# Tuning a minibinder against PerR

PerR is a bacterial peroxide-responsive repressor. The site addressed here spans several of its helices and the neighbouring strands and loops.

Target sequence: MIANNSKNTRRSSRQRKRILALLQESEIHPTADWIYAQLKPEFPHLSLGTVYRNLAILTDQGLVKKIQSGSTFDRFEARVNPHYHLICTRCDTISDLELPIYKEINDRAGRMTDFQIQEHRINFYGLCSSCRGLKTDT

Starting 67-residue minibinder: MRRRRRRRYYRRQYEELERLVARRDPQPVDRLFERVYRYLLRHPESRHDEYFRRFYDLYWEFARRNQ

Predicted structure:
Amino acid sequence: MIANNSKNTRRSSRQRKRILALLQESEIHPTADWIYAQLKPEFPHLSLGTVYRNLAILTDQGLVKKIQSGSTFDRFEARVNPHYHLICTRCDTISDLELPIYKEINDRAGRMTDFQIQEHRINFYGLCSSCRGLKTDT
Amino acid sequence: MRRRRRRRYYRRQYEELERLVARRDPQPVDRLFERVYRYLLRHPESRHDEYFRRFYDLYWEFARRNQ
Repeated sequence: MIANNSKNTRRSSRQRKRILALLQESEIHPTADWIYAQLKPEFPHLSLGTVYRNLAILTDQGLVKKIQSGSTFDRFEARVNPHYHLICTRCDTISDLELPIYKEINDRAGRMTDFQIQEHRINFYGLCSSCRGLKTDT
Repeated sequence: MRRRRRRRYYRRQYEELERLVARRDPQPVDRLFERVYRYLLRHPESRHDEYFRRFYDLYWEFARRNQ
């Protein structure tokens, strides 16, 4: 078992590096299934379970964030610095909003509670331009 | 009704996942997860099913803890 553990550790490390690189290069907020599909040709024995395990490791390491959008499928990003998201309630597309973090809201919340406020997260929910009723032929 | 059939499917898979994670053996857990995820891909309208959500959350926590 010891020799098998060494080989599995090296393979898992390479796969995890490639997952992180995909997320760092991506301007989308991919699902695990998308990542799996991109890497399957490079790693023919890659399983979806392995992708999820590596995403969990990367998330625990603070290199990746799982986006809490309320959709059934989690989305992932390598942009770990705080930022806000726009979520389309019709098609579930996710975009980054480059509104600077409003840190004063933490101070305001802190004056209302005994909690030590450490962070806040904001998702804005609405309709993207496609779902607002803009037609492709207008 | 196809929706009720899919709800029963996901409930059974969630219950099976509960049993498998209690054994702490990742291989059967990963195999079950993959089968259920492929089923969801074939039936994407069921992606909001509450038992699938519970199934997914349980799998994610197991994957985090059994690295």

All structures and binding outcomes here were predicted by modelling, and none was measured. Each step made one binder mutation in the template, meaning the best design so far.

## Step 1: Arg64→Lys

Arg64, in binder helix 4, formed a salt bridge with target Asp60. Lysine left predicted affinity about the same and was not kept. It rested against target Ala56 and Asp60 without the bridge, suggesting that the pairing was dispensable.

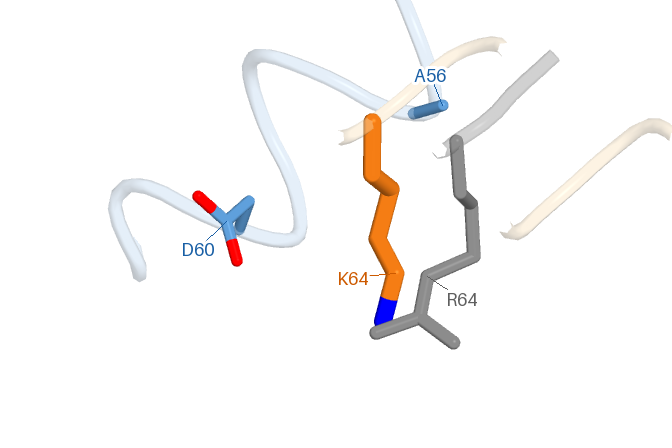
Arg64→Lys beside target Ala56 and Asp60, with the old side chain gray, the new one orange and target residues blue. Each close-up shows one of several predicted models, with close polar atoms joined by dashes; the description keeps to bonds found in a majority of the models.

## Step 2: Ala63→Leu

Ala63, also in helix 4, touched target Arg53. Leucine was predicted to boost binding greatly, and this design became the template. Leu63 reached target Tyr52 as well as Arg53, probably filling space between the aromatic ring and arginine's nonpolar stem that a methyl group left open.

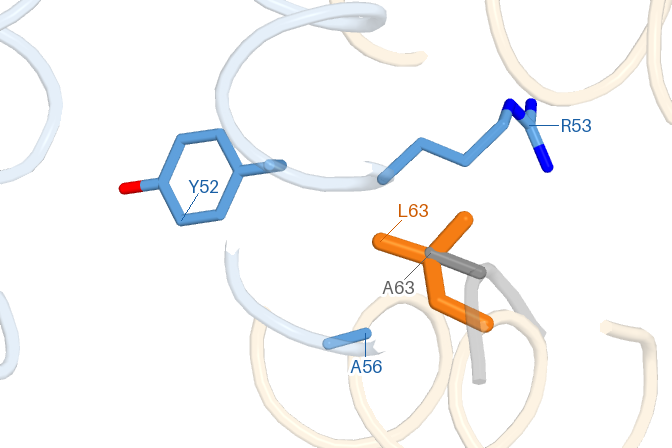
Ala63→Leu with target Tyr52, Arg53 and Ala56.

## Step 3: Leu63→Met

Methionine next replaced the leucine lying against target Tyr52 and Arg53. Predicted affinity fell, so leucine stayed. Like alanine, Met63 contacted only Arg53, which supports the idea that reaching Tyr52 mattered.

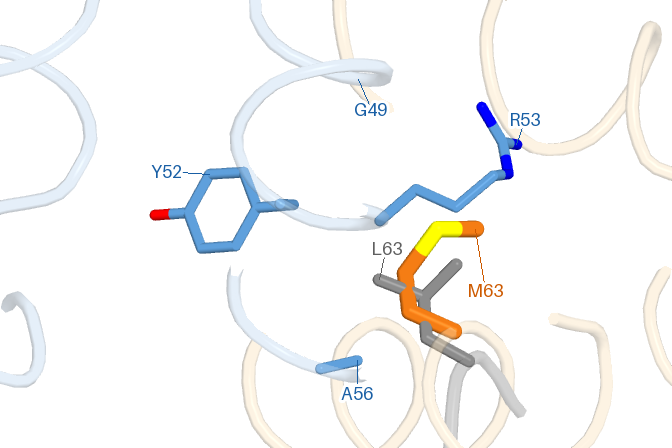
Leu63→Met with target Gly49, Tyr52, Arg53 and Ala56.

## Step 4: Tyr59→Phe

Tyr59 in helix 4 leaned on target Tyr52. Removing its hydroxyl was computed to be neutral, and the template stood. Phenylalanine made the same contact, so the ring seemed sufficient.

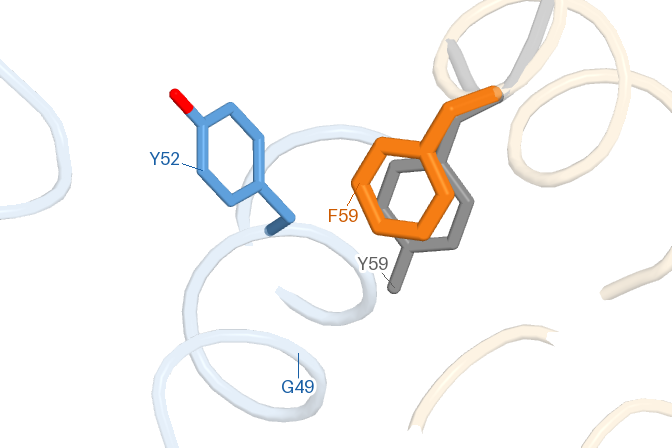
Tyr59→Phe near target Gly49 and Tyr52.

## Step 5: Gln67→Pro

The binder's terminal Gln67 touched target Ile57 and hydrogen-bonded to Asp60 and the Ala56 backbone. The proline variant was expected to be a weaker binder and was dropped. Only the Ile57 contact survived, and proline's inability to donate hydrogen bonds was a likely cause.

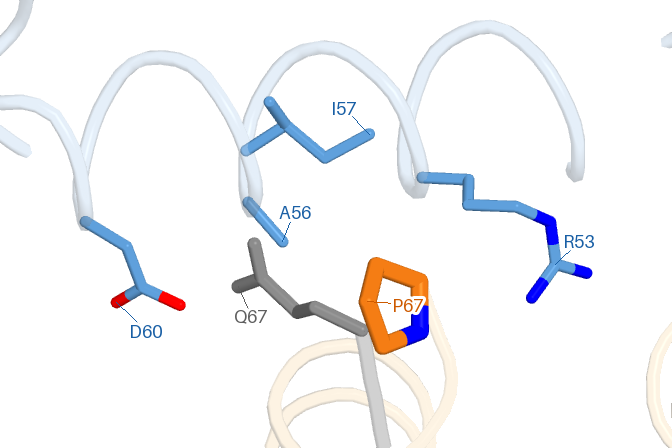
Gln67→Pro with target Ala56, Ile57 and Asp60.

## Step 6: Asp30→Glu

Asp30 in helix 2 made a salt bridge to target Arg53. Predicted affinity held steady with glutamate, and aspartate stayed. Glu30 lost the bridge and only grazed target Gly49, suggesting that this charge pair added little.

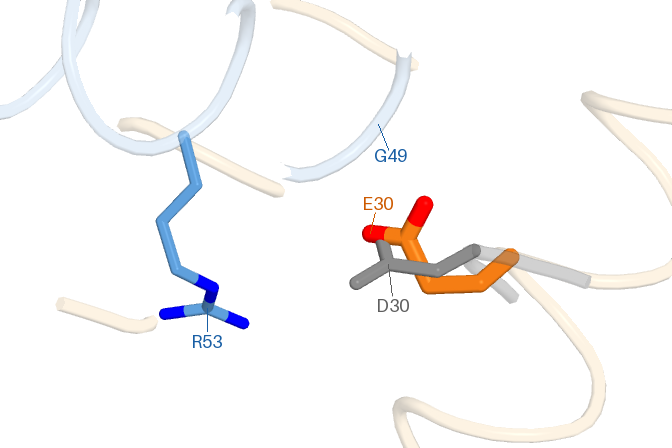
Asp30→Glu near target Gly49 and Arg53.

## Step 7: Arg38→Trp

Arg38 in helix 2 had no lasting contact with the target. Tryptophan was computed to be favorable and joined the template. It lay against target Asp33, Tyr36 and Leu48, while binder Tyr37 and Leu41 gained contacts with target Tyr52 and Phe73, respectively. The broad indole ring probably helped by burying more surface.

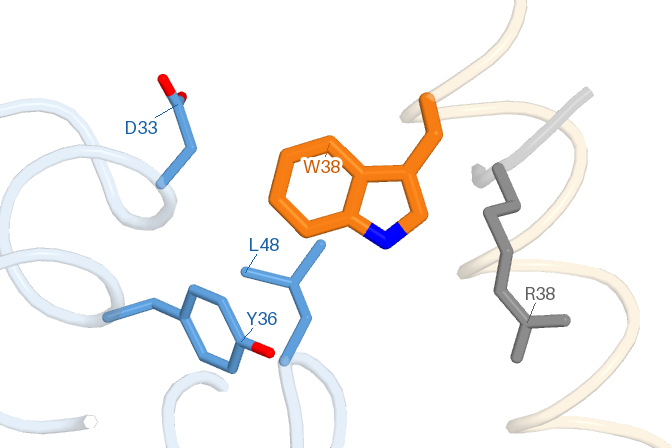
Arg38→Trp with target Asp33, Tyr36 and Leu48.

## Step 8: Asp30→Gln

Asp30, still paired with target Arg53, was changed to an uncharged amide. Predicted binding hardly moved, leaving the template as it was. Gln30 hydrogen-bonded to target Ser47 and Arg53 and touched Gly49, so a negative charge appeared unnecessary here.

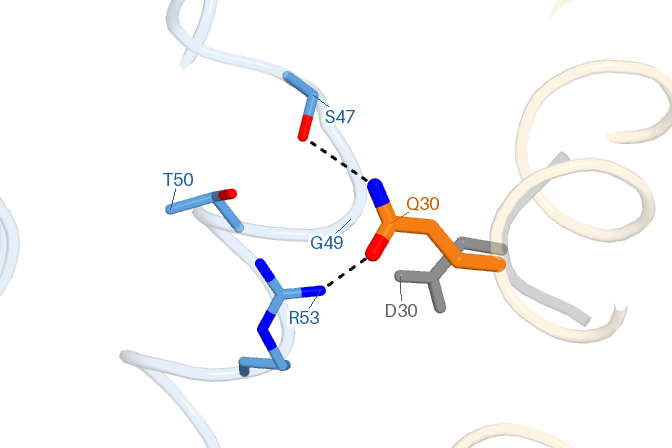
Asp30→Gln among target Ser47, Gly49 and Arg53.

## Step 9: Tyr37→Ile

Tyr37 in helix 2 hydrogen-bonded to target Asp33 and nestled against it, Leu48, Tyr52 and Phe73. Isoleucine was expected to bind about equally well and was not adopted. It retained only Leu48, and binder Trp38 lost touch with target Asp33 and Leu48. The contacts do not explain why these losses were tolerated.

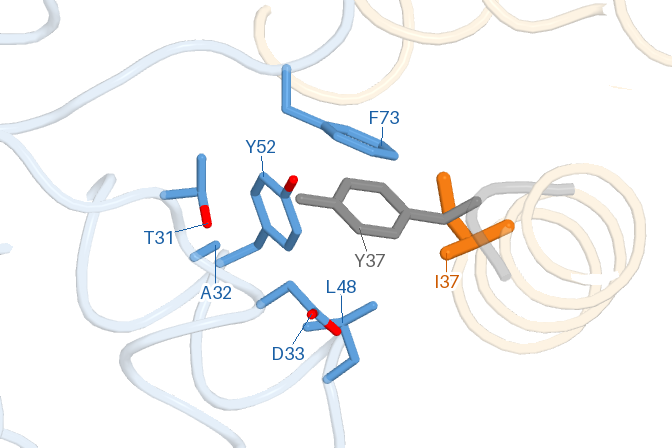
Tyr37→Ile with target Asp33, Leu48, Tyr52 and Phe73.

## Step 10: Phe62→Gln

Phe62 in helix 4 only brushed target Arg53. Glutamine made no real difference to predicted affinity and was set aside. It found no stable partner, as might be expected outside the binding face.

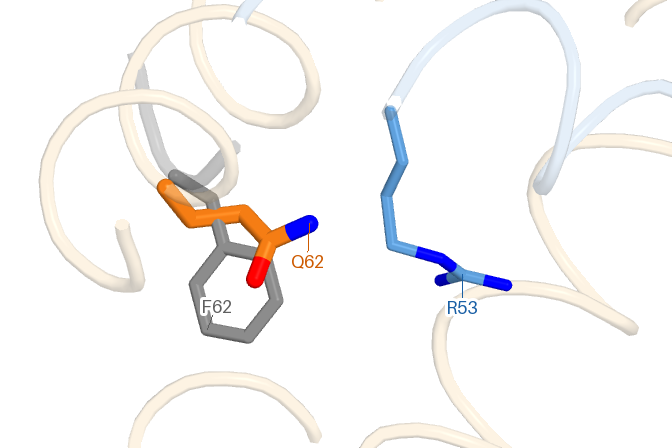
Phe62→Gln and target Arg53.

## Step 11: His48→Asp

His48 in helix 3 made marginal contact with target Thr72 and Asp92. The mutation was computed to be neutral, so histidine remained. Aspartate merely skimmed Thr72, and the side chain was probably too peripheral to matter much.

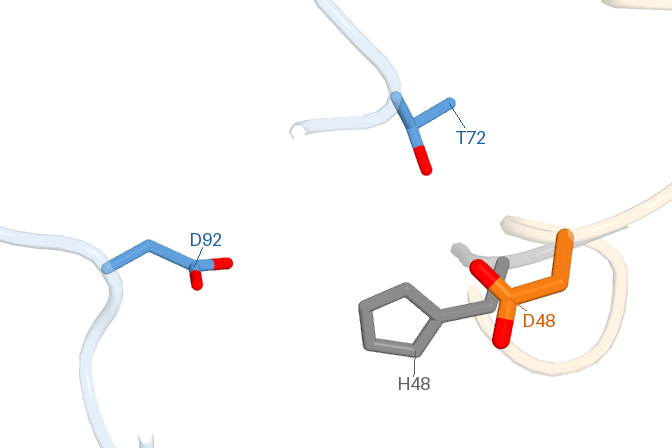
His48→Asp with target Thr72 and Asp92.

## Step 12: Leu40→Ala

Leu40 in helix 2 sat against the target loop residues Thr72 and Phe73. With alanine, predicted affinity rose, giving a new template. Ala40 touched only Phe73, but binder Arg47 gained contacts with target Ser71 and Phe73 and a backbone-to-backbone hydrogen bond with Thr72. Although a few other contacts were lost, the smaller side chain may have let the loop settle against helix 3.

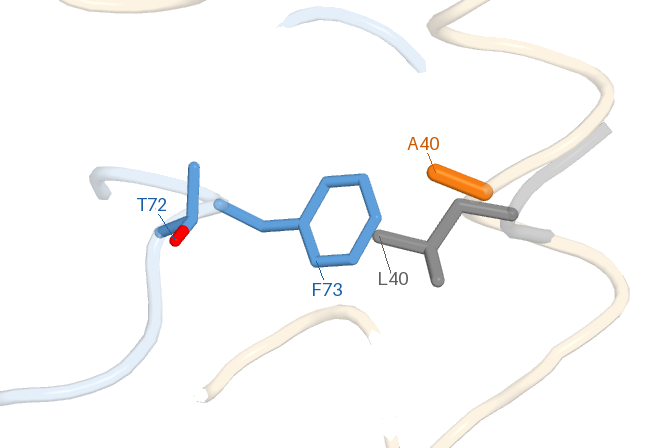
Leu40→Ala beside target Thr72 and Phe73.

## Step 13: Glu34→Thr

Glu34 in helix 2 contacted target Leu48 and hydrogen-bonded to the Gly49 backbone. Threonine gave similar predicted binding and was not carried forward. It scarcely reached either residue, implying that glutamate's contacts brought little net benefit.

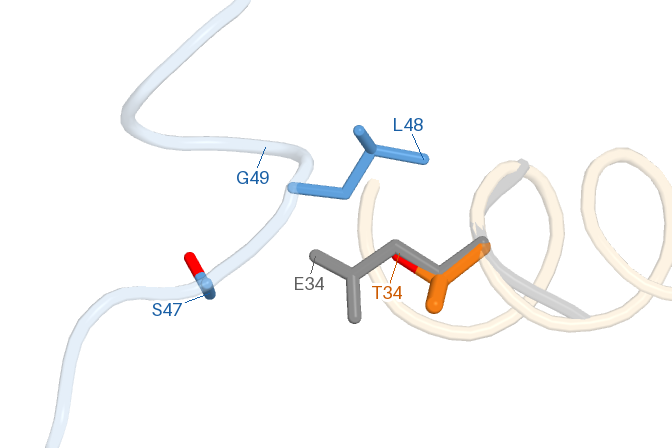
Glu34→Thr near target Ser47, Leu48 and Gly49.

## Step 14: Arg53→Gln

The binder's own Arg53, in helix 4, formed a salt bridge with target Asp74, bonded to the Ser71 backbone and touched Thr72, but lay near the positive Lys66. Glutamine was computed to be neutral, and arginine stayed. Gln53 hydrogen-bonded to Thr72, and binder Tyr56 to Asp74. These bonds and the relief of repulsion may have offset the lost bridge.

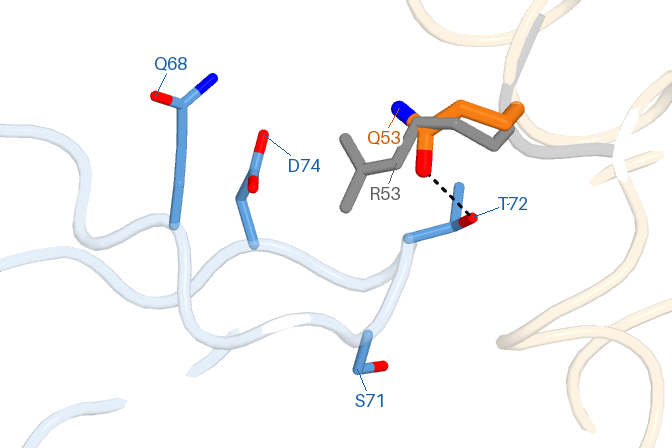
Binder Arg53→Gln with target Ser71, Thr72 and Asp74.

## Step 15: Arg47→Gln

Arg47 in helix 3 touched target Ser71 and Phe73, bonded through its backbone to Thr72, and made a salt bridge with Asp92. Predicted affinity was essentially unchanged by glutamine, so the template was retained. Gln47 gave up the bridge, kept the loop contacts and added a hydrogen bond to Ser71. The hold on the loop seemed to count for more than the charge.

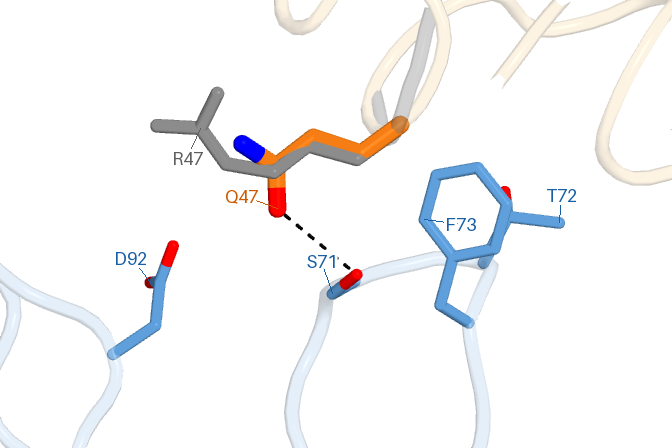
Arg47→Gln with target Ser71, Thr72, Phe73 and Asp92.

## Step 16: Tyr37→Leu

Tyr37 still spanned target Asp33, Leu48, Tyr52 and Phe73. Leucine was predicted to diminish binding and was discarded. It kept the hydrophobic partners but lost Asp33, and binder Arg47 lost its backbone-to-backbone bond with target Thr72. Isoleucine had also lost Asp33 without penalty, so that alone is a poor explanation. Disturbance of the loop contacts that arrived with Ala40 is plausible, though the differing templates limit the comparison.

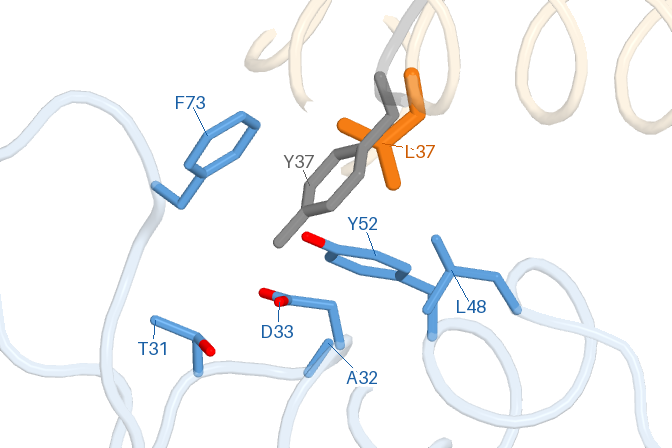
Tyr37→Leu among target Asp33, Leu48, Tyr52 and Phe73.

## Step 17: Phe52→Thr

Phe52 in helix 4 pressed against target Thr72 and Phe73. Threonine was computed to be unfavorable, and phenylalanine stayed. Thr52 reached only Thr72, and binder Arg47 and His48 also lost some contact with the loop. A small polar side chain probably could not replace the ring against Phe73.

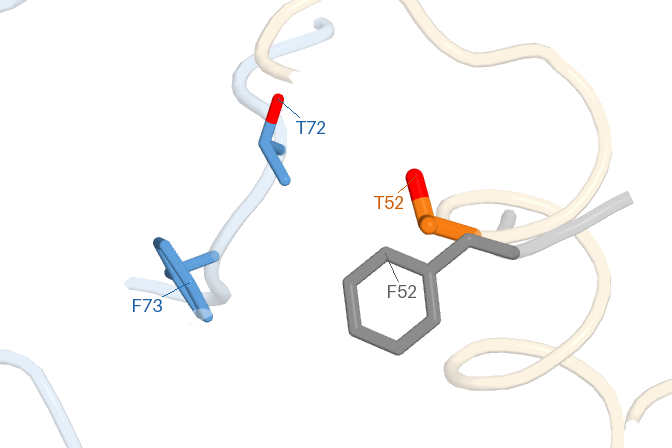
Phe52→Thr beside target Thr72 and Phe73.

## The resulting design

The best design came from step 12 and combined Ala63→Leu, Arg38→Trp and Leu40→Ala. It was expected to be a much stronger binder than the start, and its interface was modelled with confidence.

Final sequence: MRRRRRRRYYRRQYEELERLVARRDPQPVDRLFERVYWYALRHPESRHDEYFRRFYDLYWEFLRRNQ

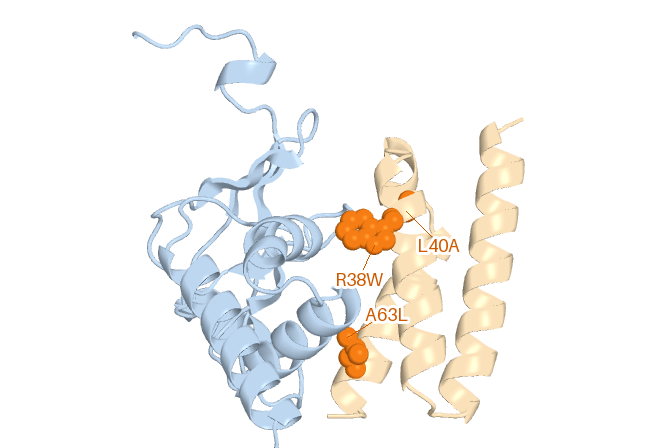
The final complex, with the target pale blue, the binder pale orange and side chains that differ from the start as orange spheres.

## What PerR wants from a binder

The predictions favored well-fitted hydrophobic packing in three places. Around target Tyr52 and Arg53, they preferred leucine at binder position 63, accompanied by a ring at 59 and by Trp60, which made broad contacts but was never varied. Over target Asp33, Tyr36 and Leu48, they preferred tryptophan at 38, next to binder Tyr37. At the target's Thr72 and Phe73 loop, they favored phenylalanine at 52 and a small alanine at 40, with the backbone of binder residue 47 bonded to the loop. At the binder's end, a hydrogen-bonding glutamine suited position 67.

The choices to avoid, on these predictions, were alanine or methionine at 63, leucine at 37 or 40, threonine at 52 and proline at 67. Salt bridges from binder positions 30, 47, 53 and 64 could each be given up individually with little computed effect, so shape appeared to matter more here than charge pairing.